The target was a tetratricopeptide repeat protein from Shewanella, or possibly one domain of it.

Target sequence: MADYNVDYLLVADINKGQKLAEKNPDDPLVLLGLAQSYIDGGLYKDAIETLDQLLVINSENTEALGLKASSMYYRDGRVINMDTSLVIARALTLHHEELNTRLLIANDAYLNGNYQKAIDNWNIVLTNKVQVFNRDAINFAIEKSKQKLTQVGFD

Starting minibinder sequence: EEEEEEELLIELFIYFINYVSLFPGAGADDDDDANVDEELIRELFEVFSDIEDDPSDTRNYRRFQRVLRRLQRRRRGDSDDLFEEEEE

Co-folded model of the target and the binder:
Amino acid sequence: MADYNVDYLLVADINKGQKLAEKNPDDPLVLLGLAQSYIDGGLYKDAIETLDQLLVINSENTEALGLKASSMYYRDGRVINMDTSLVIARALTLHHEELNTRLLIANDAYLNGNYQKAIDNWNIVLTNKVQVFNRDAINFAIEKSKQKLTQVGFD
Amino acid sequence: EEEEEEELLIELFIYFINYVSLFPGAGADDDDDANVDEELIRELFEVFSDIEDDPSDTRNYRRFQRVLRRLQRRRRGDSDDLFEEEEE
């Protein structure tokens, strides 16, 4: 109904990312940041194009693969179809605990009421020793899913 | 309706977890910036709990957005001299 503040900030973040990418077109961190800005703005096609650019530079960048799978998921209306499953499989083959990929699986599970599957995947994220992420956020998500299991049971 | 509020809560939850999980917290970097981010993230947890307790209270959604935007700016804006945004 009214998301005016969200729209302003999203445009500003995207413009900053685009300018940084113009200055640093081969910097993976810059490209990841731009892709994330596109994702935050719901511009999943642009995010995928940016991540594909990064994957040309390094085809085994697991963070880019995870963000690409997530972008495809939202682009396609929150479904994990065959193409998205293949990207997920590639990311997890290279890095079993890859943050963006495991978040995608857990969030999809939560959205569909599969709270135990969501918990299982968030626990896998907690074993990640390579990527930096907010552990309190993951524990919060796990606790909410445990509460949901207690409230609804199995139906 | 409550069904629409529940769906909105689920979407806010997923968005919140996705975004906050990718934002470095305490222990990732040993400086004062990490402590500020941790406090903002803790505030987001509190506001989300307040939203859950009363989903019809729009004041908490605005507060959630404001804190979230501060985190977004800190993640991106501290290194960009092209766009210096006013805080407040």

Every structure and every change in binding described here came from computation, and none was measured.

## Variant 1: L22N

Under L22N, the interface was predicted to become neither stronger nor weaker. In the binder's first helix, L22 had rested against target L99, whereas the polar asparagine only grazed target Q36, L99 and N100. Binder P24 also lost contact with target V132. These hydrophobic contacts appeared dispensable, and the start remained the working design.

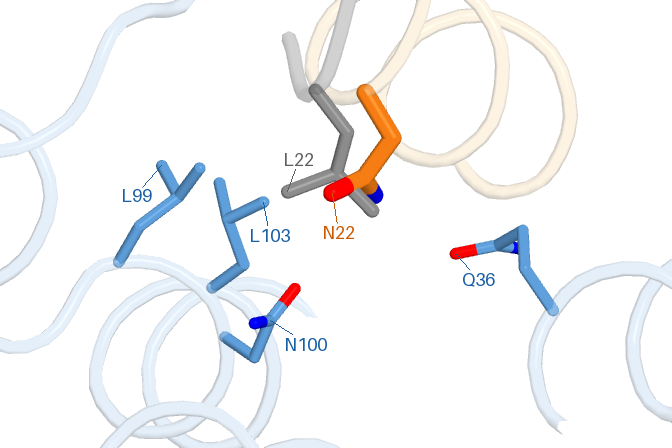
L22N near target Q36, L99, N100 and L103, with the old side chain gray, the new one orange and target residues blue. Here and below, any dashes link polar atoms that lie close in one sampled model; some don't hold up in repeat predictions, and the text doesn't count them.

## Variant 2: F83A

The binder with F83A was a predicted hit comparable to the working design. Neither side chain at this fourth-helix position touched the target steadily, which probably explained the indifference. Binder F45 lost its contact with target D136 at no evident cost. The swap was not kept.

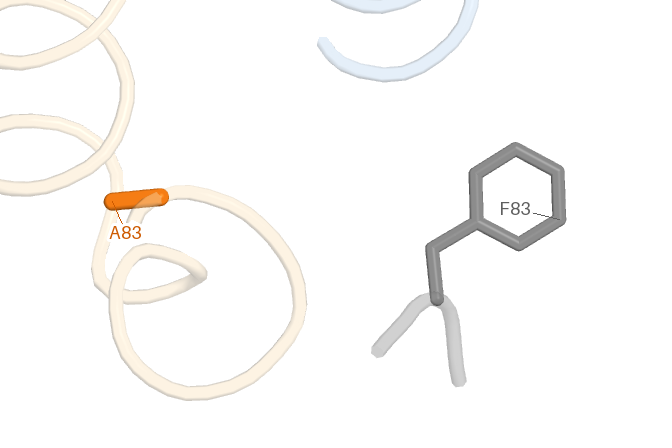
F83A, with the old binder overlaid on the new pose and no target residue near enough to draw.

## Variant 3: V20N+S21T+L22H

Following V20N+S21T+L22H, the modelled complex was about equally stable. Along the binder's first helix, N20 only brushed target N134 and A137, where valine had nestled. T21 kept the backbone hydrogen bond to target N134 and added packing against L103, F133 and I138. H22 traded contact with target L99 for a hydrogen bond to N100. Gains and losses may have cancelled, and the working design stood.

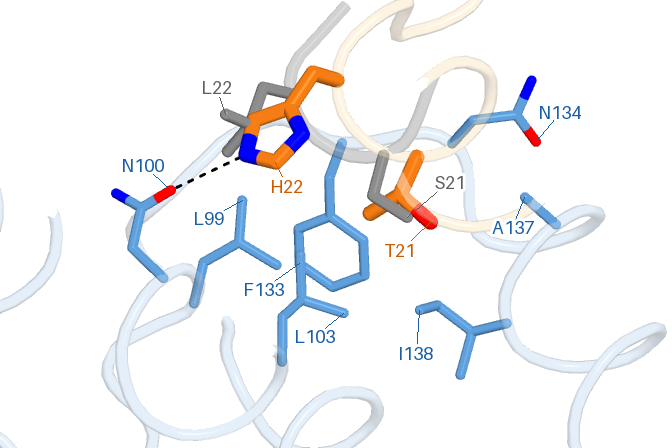
S21T and L22H among target L99, N100, L103, F133, N134, A137 and I138.

## Variant 4: I14V

With I14V, the working design was far outperformed as a predicted binder. Valine, one methyl group smaller, kept this first-helix position's contacts with target N107 and L111 and added Y110. Binder I17 gained contact with target F140, and binder F23 formed a backbone hydrogen bond with target N134, although binder V20 and P24 lost touch with target N134 and V132, respectively. The smaller side chain may have let the helix settle more snugly. This became the working design.

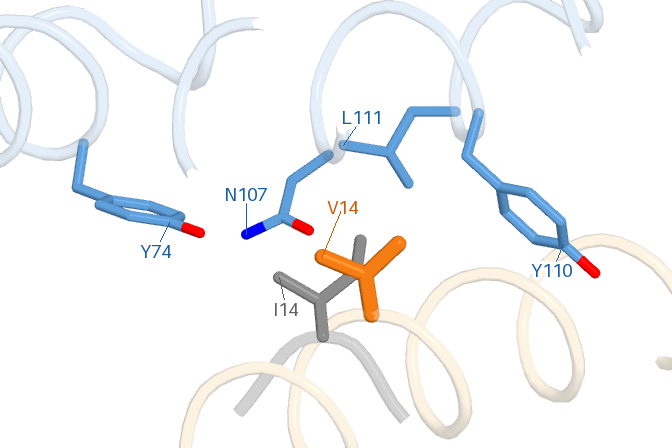
I14V beside target Y74, N107, Y110 and L111.

## Variant 5: F83A

In the F83A variant, now built on I14V, computed binding was about as strong as in the working design. This time binder F83 had leaned on target K16, and alanine gave up that contact. The ring again seemed to contribute little, and the swap was left behind.

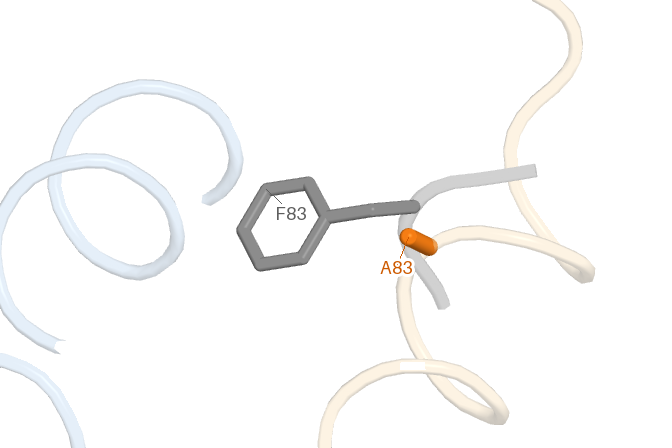
F83A, with the earlier binder superimposed on the new pose and no target residue within drawing range.

## Variant 6: S79R

The interface after S79R was predicted to be less stable. In the binder's third helix, S79 had made a hydrogen bond through its backbone to target K16, while arginine found no lasting partner. Binder I17 gained contact with target W122. Losing the bond may have mattered in this setting, but arginine has the same backbone groups, so the cause was uncertain. The working design kept serine.

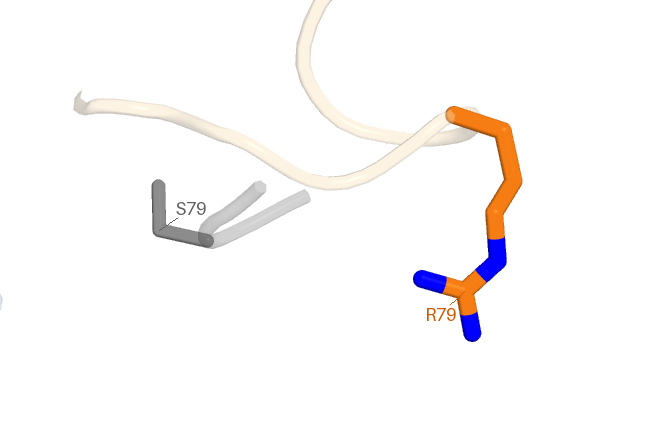
S79R, with the old binder laid over the new pose and no target residue close enough to show.

## Variant 7: S49D

Under S49D, the predicted interface became stronger. In the binder's second helix, serine had hydrogen-bonded to target K144, and aspartate turned this into a salt bridge. Placing a negative charge beside the positive lysine was the likely source of the gain. S49D joined I14V in the working design.

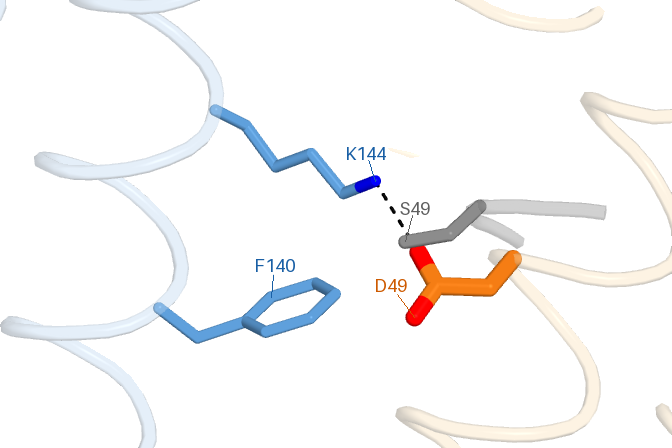
S49D next to target F140 and K144.

## Variant 8: I17V+S21A+E87R

The binder with I17V+S21A+E87R was a weaker predicted hit than the working design. In its first helix, V17 still touched target A141 but no longer reached F140. A21 retained the backbone bond to target N134 but lost contact with L103. Position 87, in the fourth helix, had no steady partner before or after. Thinner packing was a plausible cause, though no single swap could be blamed. All were dropped.

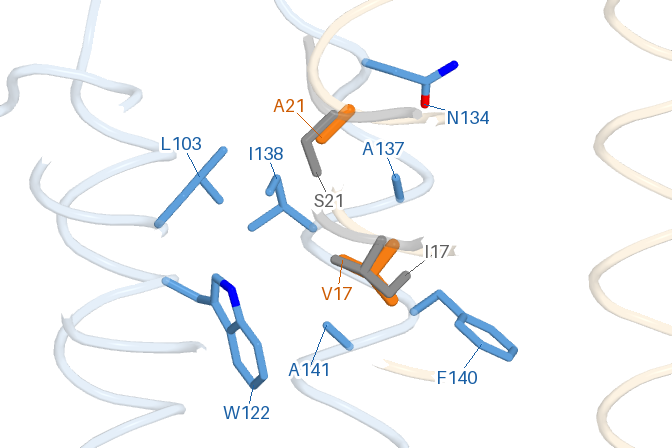
I17V and S21A with target L103, W122, N134, A137, I138, F140 and A141.

## Variant 9: F13V+I17P+S21A

Following F13V+I17P+S21A, the complex was predicted to be far less stable, and the binder could not be placed reliably. Binder F13 had lain against target Y110, F140, A141 and K144, with I17 on F140 and A141 and S21 at L103 and N134. Valine offers much less surface than phenylalanine, and proline disrupts helices, so either could have undermined the first helix's fit. The working design was unchanged.

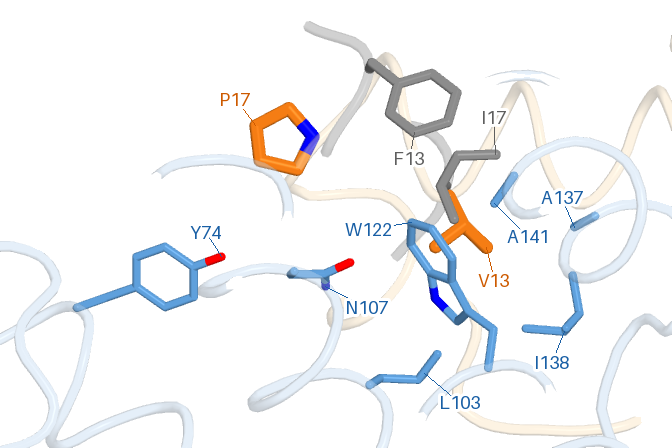
F13V and I17P overlaid on the earlier design's pose, near target Y74, L103, N107, W122, A137, I138 and A141.

## Variant 10: F45Q+R73Y+F83N

Against F45Q+R73Y+F83N, the working design remained by far the better predicted binder. In the second helix, binder F45 had covered target D136, A137 and F140, but glutamine touched only F140. Binder Y73 preserved arginine's contact with target L9, while N83 lost phenylalanine's contacts with target Y8, L9 and A12. Since removing the ring at 83 had been tolerated earlier, F45Q was the likelier culprit, though it was never tested alone.

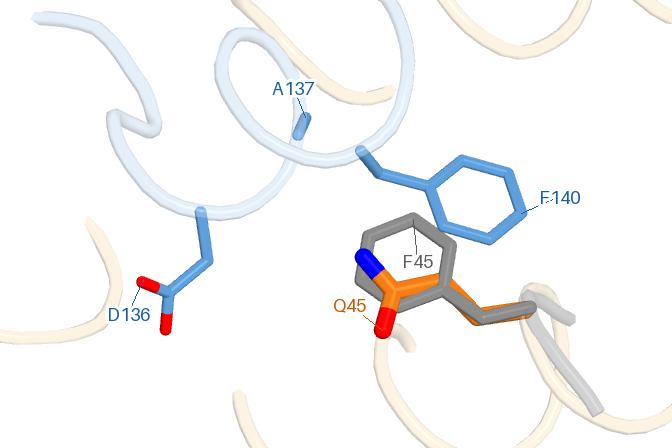
F45Q facing target D136, A137 and F140.

## Variant 11: N18D

In the N18D variant, modelled binding was weaker than in the working design. Both side chains hydrogen-bonded from the binder's first helix to target N107, so the contacts did not explain the loss. Partly burying a charge may have cost more than burying a neutral amide. Asparagine stayed.

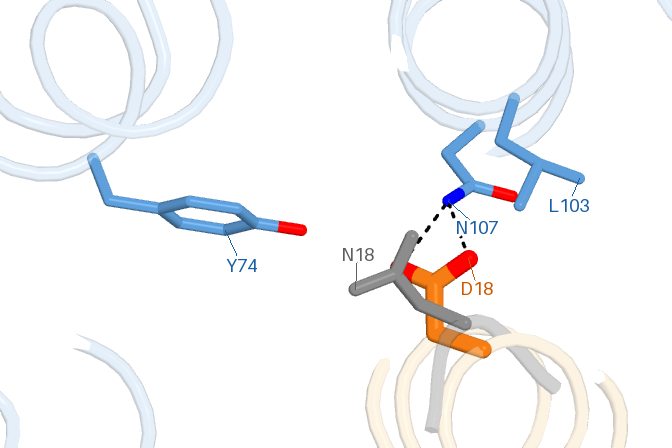
N18D near target Y74, L103 and N107.

## Variant 12: P24L+A26V+F45W

The interface after P24L+A26V+F45W was predicted to be far less stable, with no dependable binding arrangement. In the loop after the binder's first helix, P24 had only skimmed target V132, and A26 had no steady partner. Tryptophan may have crowded the site F45 occupied on target D136, A137 and F140, or losing proline may have loosened the loop. None of the swaps was kept.

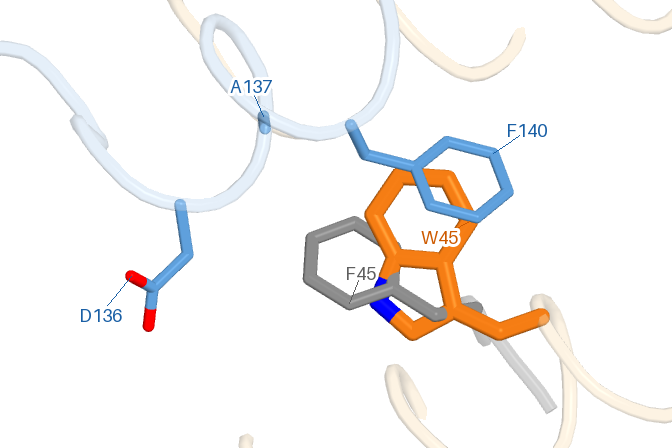
F45W beside target D136, A137 and F140.

## Variant 13: E11Q+V14M+S21W

Under E11Q+V14M+S21W, the computed interface became far weaker, and the binder's position was uncertain. Glutamine removed the charge behind binder E11's salt bridge to target R78. Methionine lengthened the side chain facing target N107, Y110 and L111, and tryptophan added great bulk beside target L103 and N134. Crowding along the first helix was plausible, but the effects could not be separated. The variant was discarded.

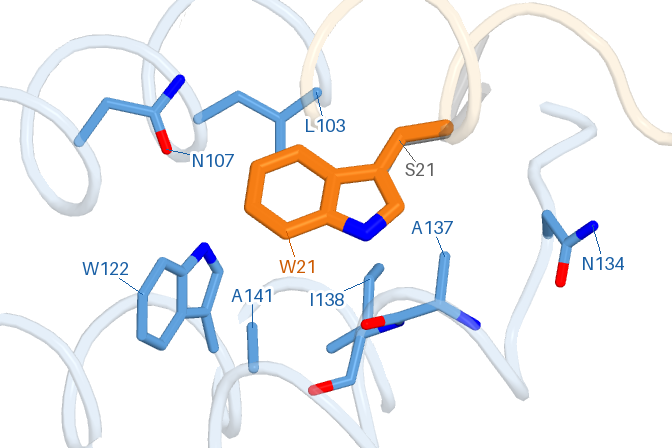
S21W amid target L103, N107, W122, N134, A137, I138 and A141.

## Variant 14: E11V+F13Y+I17E

The binder with E11V+F13Y+I17E was a far weaker predicted hit and had no trustworthy placement. Valine could not maintain the salt bridge to target R78. Tyrosine added a hydroxyl to the ring lying among target Y110, F140, A141 and K144, and glutamate put a charge where isoleucine had met target F140 and A141. Any of these could have contributed, and the working design stood.

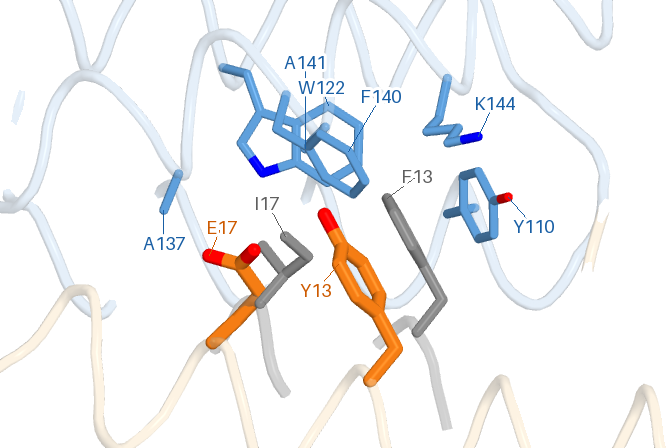
F13Y and I17E laid onto the earlier design's pose, with target Y110, W122, A137, F140, A141 and K144.

## Variant 15: F23V+D29S+S79R

Following F23V+D29S+S79R, the modelled complex was more stable. In the binder's loop, F23 had only slight contact with target N134, whereas V23 formed a backbone hydrogen bond with it. Position 29 had no steady partner either way. Binder R79 gave up serine's hydrogen bond, by then with target D13, while binder R76 gained contact with target L10. S79R alone had hurt an earlier design, so the loop swaps may have supplied the benefit, but none was isolated. All three entered the working design.

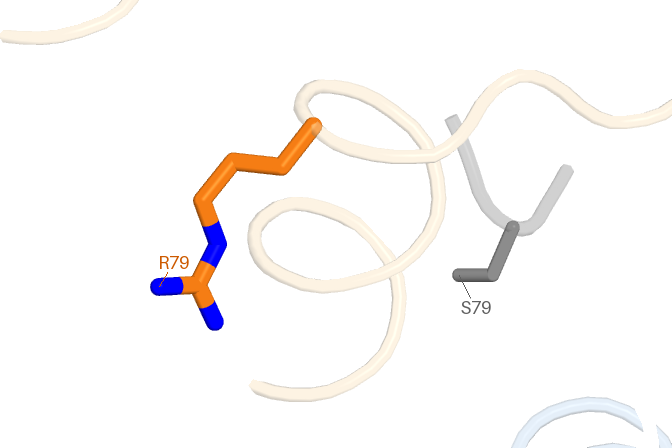
S79R, with the previous binder superimposed on the new pose and no target residue near enough to appear.

## Variant 16: V20Q

With V20Q, the working design was left as much the better predicted binder, and the variant could not be positioned with confidence. Binder V20 had sat against the small, nonpolar target A137. Polarity alone seemed an incomplete explanation, because asparagine had been tolerated here alongside other swaps. Glutamine's extra length may have been the difficulty. Valine stayed.

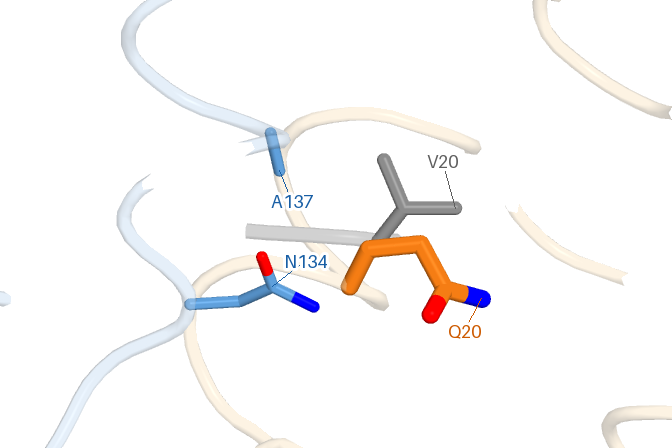
V20Q near target N134 and A137.

## What this target wants from a binder

The best design carried I14V, F23V, D29S, S49D and S79R, and was predicted to bind far better than the start.

Final sequence: EEEEEEELLIELFVYFINYVSLVPGAGASDDDDANVDEELIRELFEVFDDIEDDPSDTRNYRRFQRVLRRLQRRRRGDRDDLFEEEEE

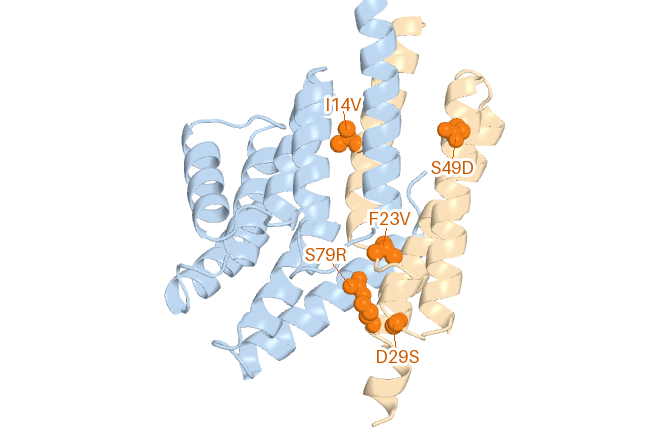
The whole final complex, with the target pale blue, the binder pale orange and side chains that differ from the start as orange spheres.

The predictions favored a closely fitted hydrophobic face on the binder's first helix, with a compact valine at 14 against target N107, Y110 and L111, and another at 20 against A137. Binder F13 and I17, joined by F45 and F48 from the second helix, enclosed target F140, although the support for keeping F13, I17 and F45 came only from combined swaps.

Around this core, the models favored neutral N18 at target N107, a small residue at 21 and backbone hydrogen bonds from 21 and 23 to target N134. Acidic side chains suited the target's basic ones: binder D49 and E52 paired with K144, E6 with K148 and E11 with R78, with D49 the only one tested alone. Binder positions 22 and 83 were forgiving.

The predictions argued against aspartate at 18, glutamine at 20 and, less directly, extra bulk at 14, 21 or 45 and proline or charge at 17.